# Designing a nanobody against a truncated hemoglobin

The target, a group 1 truncated hemoglobin from an Oxalobacteraceae bacterium: MPSAIEQTIFDQYGGIPVVTEIVRDFYKRVMRRPNLRRYFLNVDVDHLIQHQIAFVSIAMGRMPHHYVGRNMRAAHQGRGITGASFNLMLELLSDTLNAHGFAENDVLQVLANVSTYKSQIVER

The starting binder, a nanobody (VHH): DVQLVESGGGSVQAGGSLRLSCAASGRDLFLLTIAWFRQAPGKEREFVVAIRIMDDATSYADSVKGRFTISVDNAKDTVYLQMNSLKPEDTAVYYCAAEDLLLWGGPAYQYWGLGTQVTVSS

The two are predicted to dock like this:
């Protein structure tokens, strides 16, 4: 019998309302960094947030990661995201999850899940 | 790839009701915004209603507010459009469309059904 967590991280922490708060807070933190803010010039932030709520929900276990496949590449193509900027975004996501009361192991799991898409997000 | 199959179209007298169904496959509904558009002969296709499945956020065209209701049966991967108080002006081919929330930067609605005819007689 499987003995792992009965619920996903997504369900444990309250689903979409919580993910929405996390994503909004995360992008507030991102926009305070000039070297990250540049990626989002002339972007409809509300529309971006909706896409990111879907992505973070998957990273929190809402559904299998393979649903993200080629769509992740297409969603970030042309943005020029660097490895350094990706890592900084991971640090900000970690800070955001901690600020919203996520347990350390859950934070690490979400970051690990997001990190599996690094090669699809980072262009150079 | 997302496939969308509409059903439930038909003929009804003014004041009547009809329920359209849009069965979706190839993608978990959670990742989609599902919309209904309609096109009357000789007119441009127009937006009717949309629902973002992940948070149930809805948007209705002014011409259908209060008369049309969109809903979701996640177990059947099906979106419904309940159309009440139908008017002859509602006569059109109704199309189900989907936007994949993970495919940012492309056209707003990437996937379309073949449409179902709704005819409202006076």
């Amino acid at each position: 019998m499987p003995s792992a967590i009965e619920q996903t991280i997504f369900d444990q922490y309250g689903g979409i309302p919580v993910v929405t708060e996390i994503v909004r807070d995360f992008y507030k933190r991102v926009m305070r960094r000039p070297n990250l803010r540049r990626y989002f010039l002339n972007v409809d932030v509300d529309h971006l947030i909706q896409h990111q709520i879907a992505f973070v929900s998957i990273a929190m276990g809402r559904m299998p990661h393979h649903y993200v496949g080629r769509n992740m590449r297409a969603a970030h193509q042309g943005r020029g995201i660097t490895g350094a900027s990706f890592n900084l975004m991971l640090e900000l996501l970690s800070d955001t999850l901690n600020a919203h009361g996520f347990a350390e192991n859950d934070v690490l799991q979400v970051l690990a899940n997001v990190s599996t898409y690094k090669s699809q997000i980072v262009e150079r | 790839d997302v496939q969308l199959v509409e059903s439930g179209g038909g003929s009804v007298q003014a004041g009547g009701s009809l329920r359209l169904s849009c069965a979706a496959s190839g993608r978990d509904l959670f990742l989609l915004t599902i919309a209904w558009f309609r096109q009357a002969p000789g007119k441009e296709r127009e937006f009717v209603v949309a629902i973002r499945i992940m948070d149930d956020a809805t948007s209705y065209a002014d011409s259908v507010k209060g008369r049309f209701t969109i809903s979701v049966d996640n177990a059947k991967d099906t979106v419904y459009l309940q159309m009440n108080s139908l008017k002859p002006e509602d006569t059109a081919v109704y199309y189900c469309a989907a936007e994949d929330l993970l495919l940012w930067g492309g056209p707003a609605y990437q996937y379309w059904g073949l449409g179902t005819q709704v005819t409202v007689s006076s």

The site is mostly helical. The target's Ile16, Ile53, Ala54, Phe55 and Ile58 offer a nonpolar surface, bordered by its polar His47, Gln50 and His51. The binder's CDR1 loop lies by target Met63 and Tyr67, CDR2 by target Ile16 and Gln50, and CDR3 around target His51.

Numbering is sequential along each chain and follows no antibody scheme. All structures and outcomes here are computed, so experiments might show something different. Each design is made from, and compared with, the best one so far, called the template.

## Design 1: Asp28Tyr

Problem: Binder Asp28, in CDR1, rests against target Met63 and Tyr67. What happens when an aromatic ring replaces its charged group?

Solution: Predicted affinity is about the same, and the template keeps Asp28. Tyrosine retains both neighbors and reaches target Pro64, while binder Arg27 and Leu102 gain hydrogen bonds. Added contacts evidently need not improve a design.

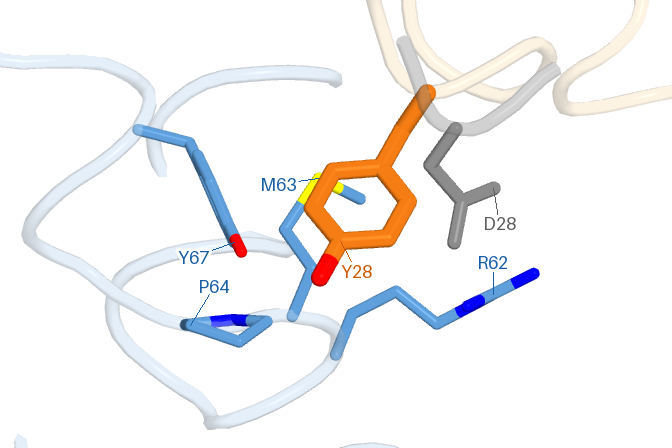
Asp28Tyr, with the old side chain in gray, the new one in orange, and target Arg62, Met63, Pro64 and Tyr67 in blue. Throughout, dashed lines are the polar contacts of just the one model drawn; the discussion ignores those that don't recur across predictions.

## Design 2: Asp100Glu

Problem: Binder Asp100, in CDR3, only grazes target His51 and Asn71. What follows from lengthening it while keeping its charge?

Solution: Predicted affinity decreases, so Asp100 stays. The model cannot place this binder reliably. The shorter side chain may suit the loop's shape, but its faint contacts do not explain the result.

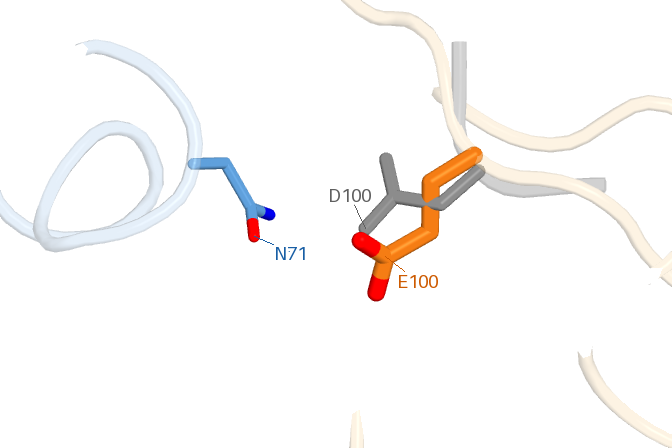
Asp100Glu laid onto the template's pose, beside target Asn71.

## Design 3: Leu101Pro

Problem: The backbone of binder Leu101, in CDR3, forms a hydrogen bond with target His51. How does proline fare here?

Solution: This design is less likely to bind, by the model, and is set aside. No dependable pose emerges. Proline restricts the backbone and removes its amide hydrogen, either of which could disturb the loop near target His51.

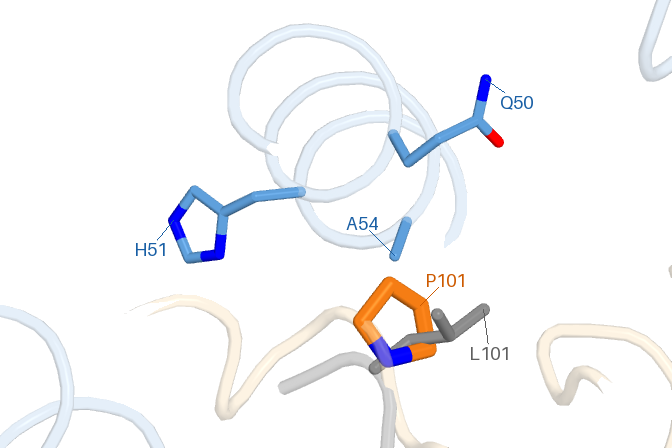
Leu101Pro beside target Gln50, His51 and Ala54.

## Design 4: Met54Tyr

Problem: Binder Met54, in CDR2, lies against target Ile16, Gln50, Ile53 and Ala54. What does tyrosine do in its place?

Solution: Predicted affinity rises, and Met54Tyr joins the template. Tyrosine stays against both target isoleucines and adds a hydrogen bond to the backbone of target Gln50. Binder Trp104 also gains contact with target Gln52 and His76. A ring with a polar tip probably suits this patch by covering nonpolar surface while anchoring to the helix.

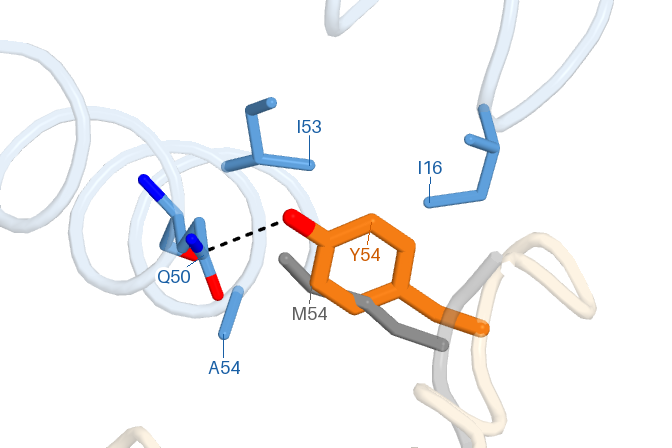
Met54Tyr among target Ile16, Gln50, Ile53 and Ala54.

## Design 5: Asp55Gly

Problem: Binder Asp55, in CDR2, makes only glancing contact with target Ile16. What is the effect of removing its side chain?

Solution: The change is computed to be strongly unfavorable and is dropped. The binder's placement becomes uncertain. So faint a contact cannot account for this, though glycine might loosen the loop that presents binder Tyr54.

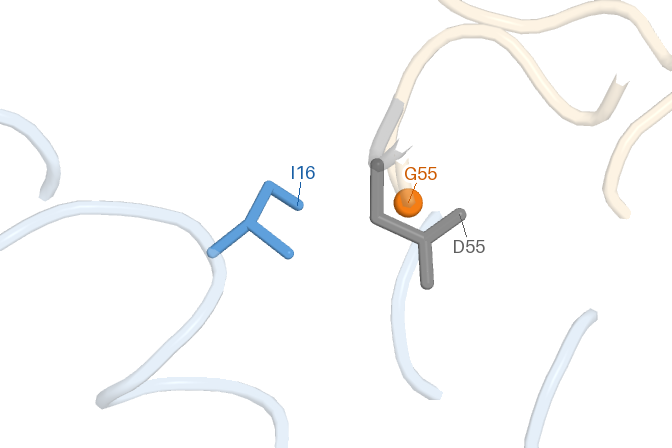
Asp55Gly overlaid on the template's pose, near target Ile16.

## Design 6: Leu102Ile

Problem: Binder Leu102, in CDR3, nestles among target Ala54, Phe55, Ile58, Tyr67 and Val68. How does its isomer compare?

Solution: Predicted affinity falls steeply, and Leu102 remains. The binder shifts, and isoleucine leaves those neighbors, making a backbone hydrogen bond to target His51 instead. CDR1 loses contacts too. Branching next to the backbone probably keeps the side chain from fitting this pocket, despite its equal size.

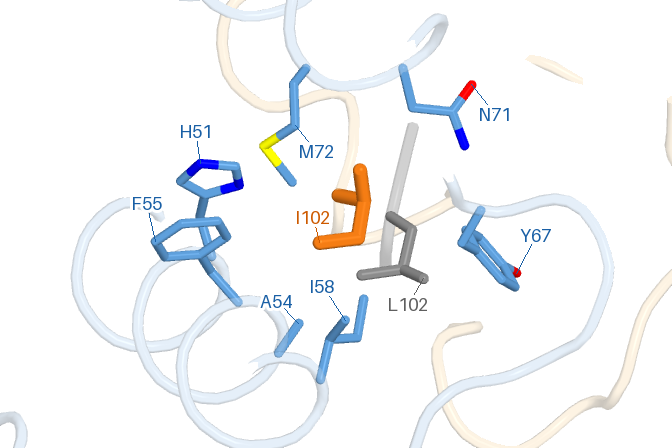
Leu102Ile with target His51, Ala54, Phe55, Ile58 and Tyr67.

## Design 7: Phe30Tyr + Tyr54Ile

Problem: Binder Phe30, in CDR1, touches target Phe10, Ile16, Ser57, Arg62 and Met63. Binder Tyr54 covers target Ile16 and Ile53 and bonds to the backbone of Gln50. What if the first gains a hydroxyl and the second becomes isoleucine?

Solution: By the model, the design is far less likely to bind, and neither change is kept. It has no convincing pose. A hydroxyl may sit badly in the largely nonpolar surroundings of position 30, and isoleucine cannot make tyrosine's hydrogen bond, but the effects are not separated.

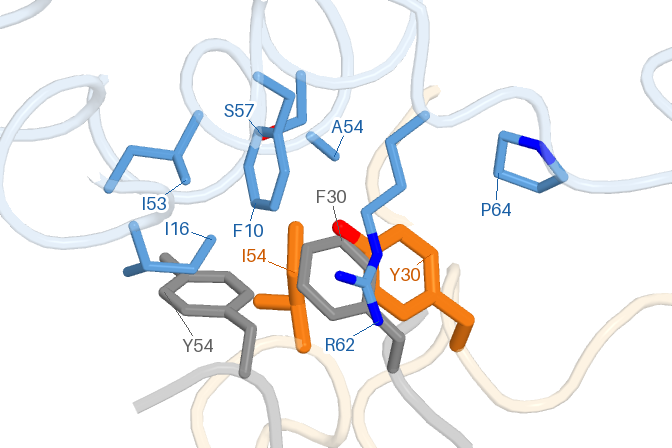
Phe30Tyr + Tyr54Ile with target Phe10, Ile16, Ile53, Ser57 and Arg62.

## Design 8: Tyr54Phe

Problem: Binder Tyr54 meets target Ile16 and Ile53 and hydrogen-bonds to the backbone of Gln50. What happens when only its hydroxyl is removed?

Solution: Predicted affinity decreases sharply, so Tyr54 stays. The model finds no reliable arrangement of the complex. This suggests that tyrosine's advantage depends on the hydroxyl, and that the ring alone is insufficient.

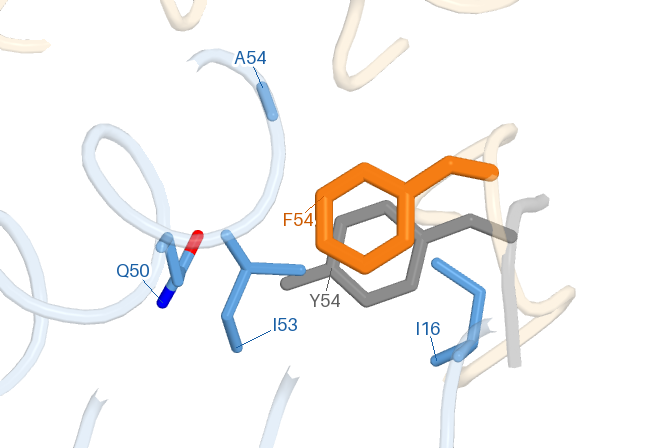
Tyr54Phe beside target Ile16, Gln50, Ile53 and Ala54.

## Design 9: Leu102Tyr

Problem: Binder Leu102 occupies the pocket formed by target Ala54, Phe55, Ile58, Tyr67 and Val68. How does a larger, aromatic side chain fare?

Solution: Tyrosine is computed to be highly unfavorable, and the template keeps leucine. The binder can no longer be placed with confidence. The ring is probably too bulky, and together with the isoleucine result this points to a pocket that selects for shape.

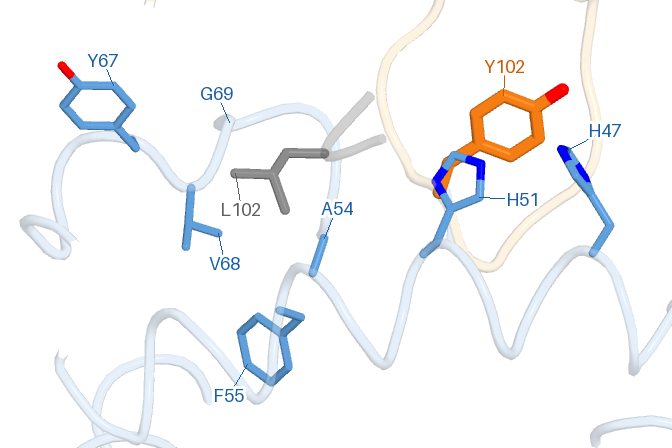
Leu102Tyr laid onto the template's pose, with target His51, Ala54, Phe55, Tyr67 and Val68.

## Design 10: Arg52Thr + Tyr54Phe

Problem: In CDR2, binder Arg52 lies against target Gln50 and hydrogen-bonds to it, while binder Tyr54 bonds to the same residue's backbone. What do threonine and phenylalanine do here?

Solution: Predicted affinity falls a long way, and both changes are discarded. The pose is uncertain. Tyr54Phe is very damaging alone, so this pair says little about Arg52Thr.

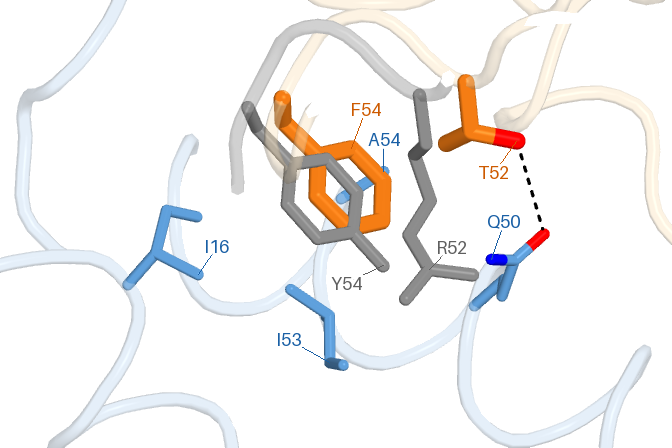
Arg52Thr + Tyr54Phe near target Ile16, Gln50, Ile53 and Ala54.

## Design 11: Phe30Tyr + Leu103Gln

Problem: Binder Phe30 sits among target Phe10, Ile16, Ser57, Arg62 and Met63, and binder Leu103, in CDR3, leans on target Asn71. What comes of making both more polar?

Solution: The pair makes binding much less likely, by the model, and is not adopted. No trustworthy pose results. Both designs containing Phe30Tyr fare badly, which casts suspicion on it, but neither tests it alone.

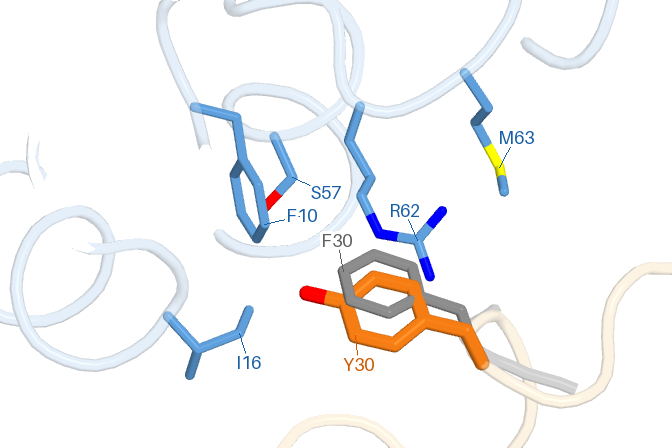
Phe30Tyr overlaid on the template's pose, with target Phe10, Ile16, Ser57, Arg62 and Met63.

## Design 12: Leu31Met

Problem: Binder Leu31, in CDR1, touches target Met63 and Tyr67. How does the longer, unbranched methionine compare?

Solution: Predicted affinity decreases, and Leu31 is retained. Methionine keeps target Met63 but trades Tyr67 for Ala54. Binder Arg27 loses its hydrogen bond to the backbone of target Tyr67, and binder Phe30 leaves target Ser57. Leucine's shape may seat CDR1 better.

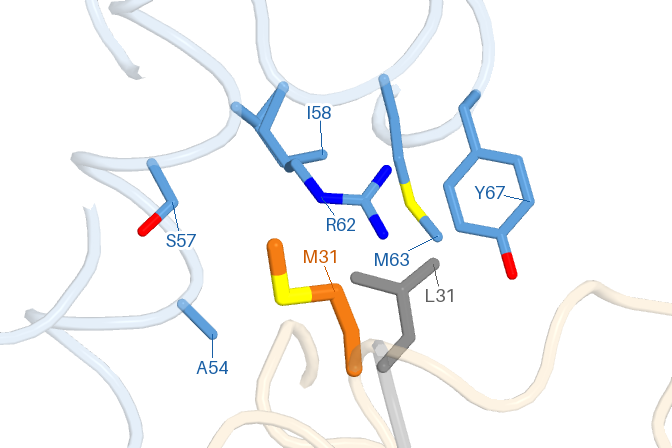
Leu31Met with target Ala54, Ser57, Met63 and Tyr67.

## Design 13: Ala108Arg

Problem: Binder Ala108, in CDR3, has no lasting contact with the target. What does a long, positively charged side chain do here?

Solution: The change is computed to be favorable, so the template now carries Met54Tyr + Ala108Arg. Arginine lies against target His47 and hydrogen-bonds to it. Binder Trp104 exchanges target Gln52 and His76 for Val43 and His47. Arginine probably helps by reaching a polar partner too distant for alanine.

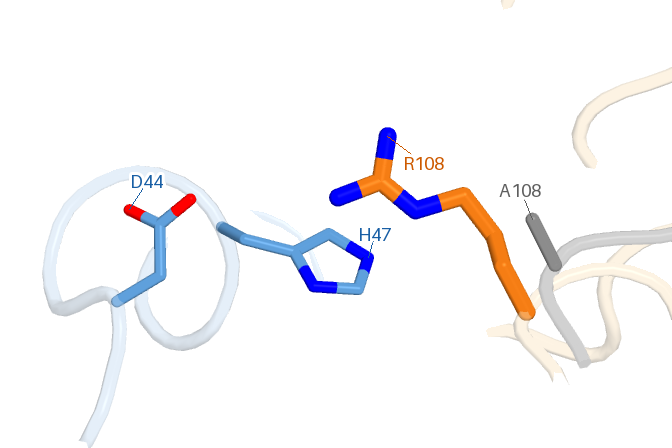
Ala108Arg near target Asp44 and His47.

## Design 14: Trp104Asp

Problem: Binder Trp104, in CDR3, contacts target Val43, His47, Leu48, His51 and Ala75. What happens with a small acidic residue in its place?

Solution: Predicted affinity falls heavily, and Trp104 stays. Aspartate forms a salt bridge with target Arg79 but gives up the ring's contacts, and binder Tyr54 loses its hydrogen bond. Even with another new salt bridge, from binder Asp28 to target Arg62, charge pairing apparently cannot replace the surface that tryptophan buries.

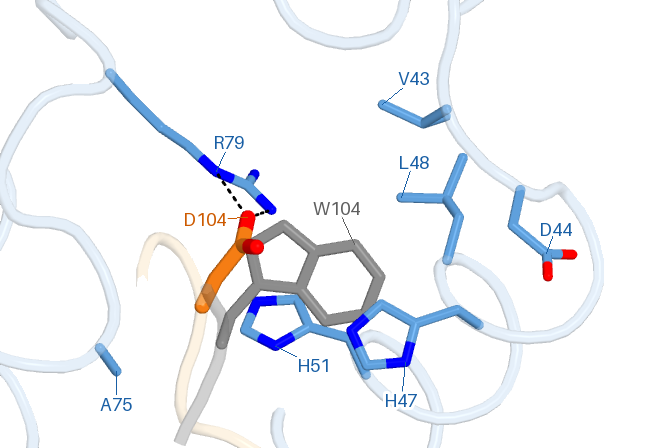
Trp104Asp with target Val43, His47, Leu48, His51, Ala75 and Arg79.

## Design 15: Glu99Asp + Leu101Asp

Problem: In CDR3, binder Glu99 hydrogen-bonds to target His47 and His51. Binder Leu101 touches that same His51 and bonds to it through its own backbone. What if both become aspartate?

Solution: Predicted affinity increases, and both changes enter the template. Asp99 makes no persistent contact, while Asp101 touches and hydrogen-bonds to target Gln50. Binder Asp100 gains a hydrogen bond to target Asn71 and binder Asp1 a salt bridge with target Arg70, although CDR1 loses contacts with target Met63 and Ser57. The rearranged polar network may be responsible, but neither change can be credited alone.

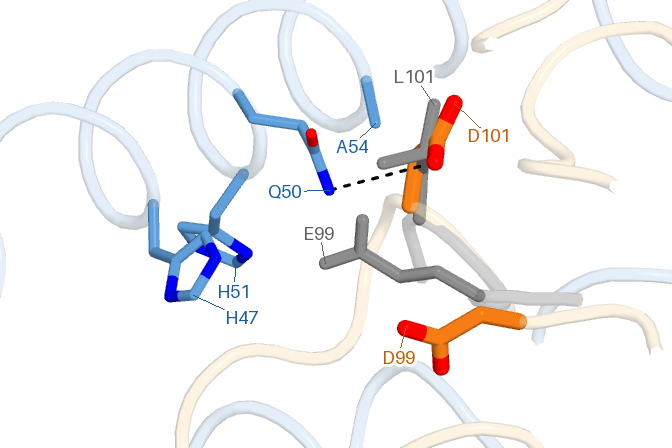
Glu99Asp + Leu101Asp beside target His47, Gln50, His51 and Ala54.

## Design 16: Leu31Ile + Asp101Glu

Problem: Binder Leu31 now rests on target Ala54 and Ile58, and binder Asp101 bonds to target Gln50. What results from replacing each with a close relative?

Solution: Together they are computed to be very unfavorable, and the template stands. Ile31 touches target Ile58 and Met63, while Glu101 gives up target Gln50 and bonds through its backbone to target His51. CDR1 regains some contacts, but binder Leu102 loses packing against target His51 and Met72, and binder Leu103 against target Ala74. A poorer seating of CDR3 may be the cost, caused by either change or both.

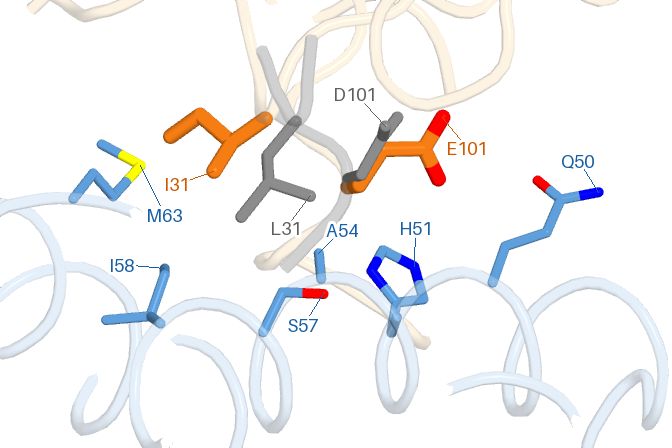
Leu31Ile + Asp101Glu with target Gln50, His51, Ala54, Ile58 and Met63.

## Design 17: Asp100Gly

Problem: Binder Asp100 now hydrogen-bonds to target Asn71. How does glycine fare in its place?

Solution: The model makes this design far less likely to bind, so Asp100 is kept. Its pose is unresolved. Glycine removes the bonding side chain and may slacken the loop. Since glutamate also fares poorly, aspartate's particular geometry seems to matter.

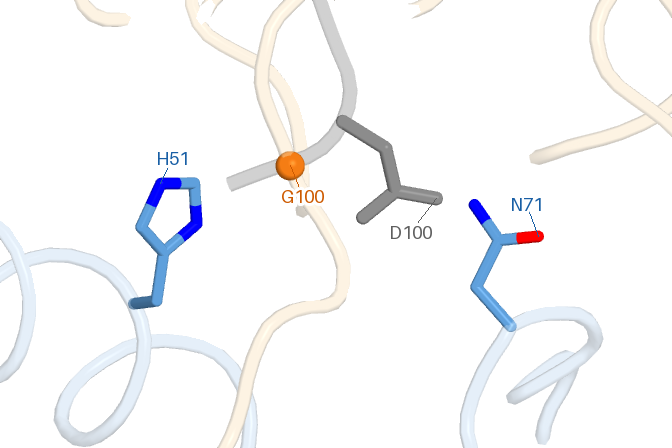
Asp100Gly near target His51 and Asn71.

## What this target wants from a binder

The best design overall is Design 15, carrying Met54Tyr + Glu99Asp + Leu101Asp + Ala108Arg. Its predicted affinity is far above that of the start, and its interface is modelled with confidence.

Its sequence: DVQLVESGGGSVQAGGSLRLSCAASGRDLFLLTIAWFRQAPGKEREFVVAIRIYDDATSYADSVKGRFTISVDNAKDTVYLQMNSLKPEDTAVYYCAADDDLLWGGPRYQYWGLGTQVTVSS

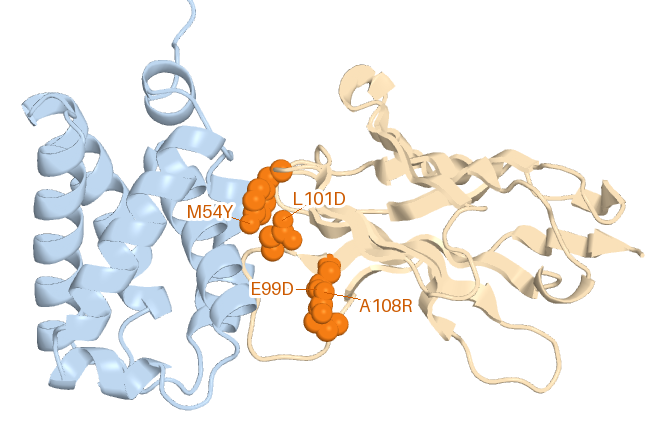
The whole final complex, with the target in pale blue, the binder in pale orange and the side chains that differ from the start as orange spheres.

The predictions favor a closely fitted nonpolar core in CDR3. Binder position 102 calls for leucine against target Ala54, Phe55, Ile58 and Met72, and position 104 for tryptophan's broad ring among target Phe40, Val43, Leu48 and His51. In CDR1, leucine is preferred at position 31. Binder Phe30 and Leu103 extend the nonpolar contact, though neither is changed alone.

Around this core, the predictions favor polar groups with suitable reach. Tyrosine is the best residue tried at binder position 54, although its hydrogen bond is absent from the final model. They also favor binder Arg108 beside target His47, Asp100 facing target Asn71, and the Asp99 and Asp101 pair, with Asp101 joining binder Arg52 at target Gln50.

The predictions argue against glycine at binder positions 55 and 100, proline at 101, and trading Trp104's ring for a salt bridge. They also warn against assuming that similar residues are interchangeable: on this target, a moved branch, an extra methylene or a missing hydroxyl is enough to lower predicted affinity.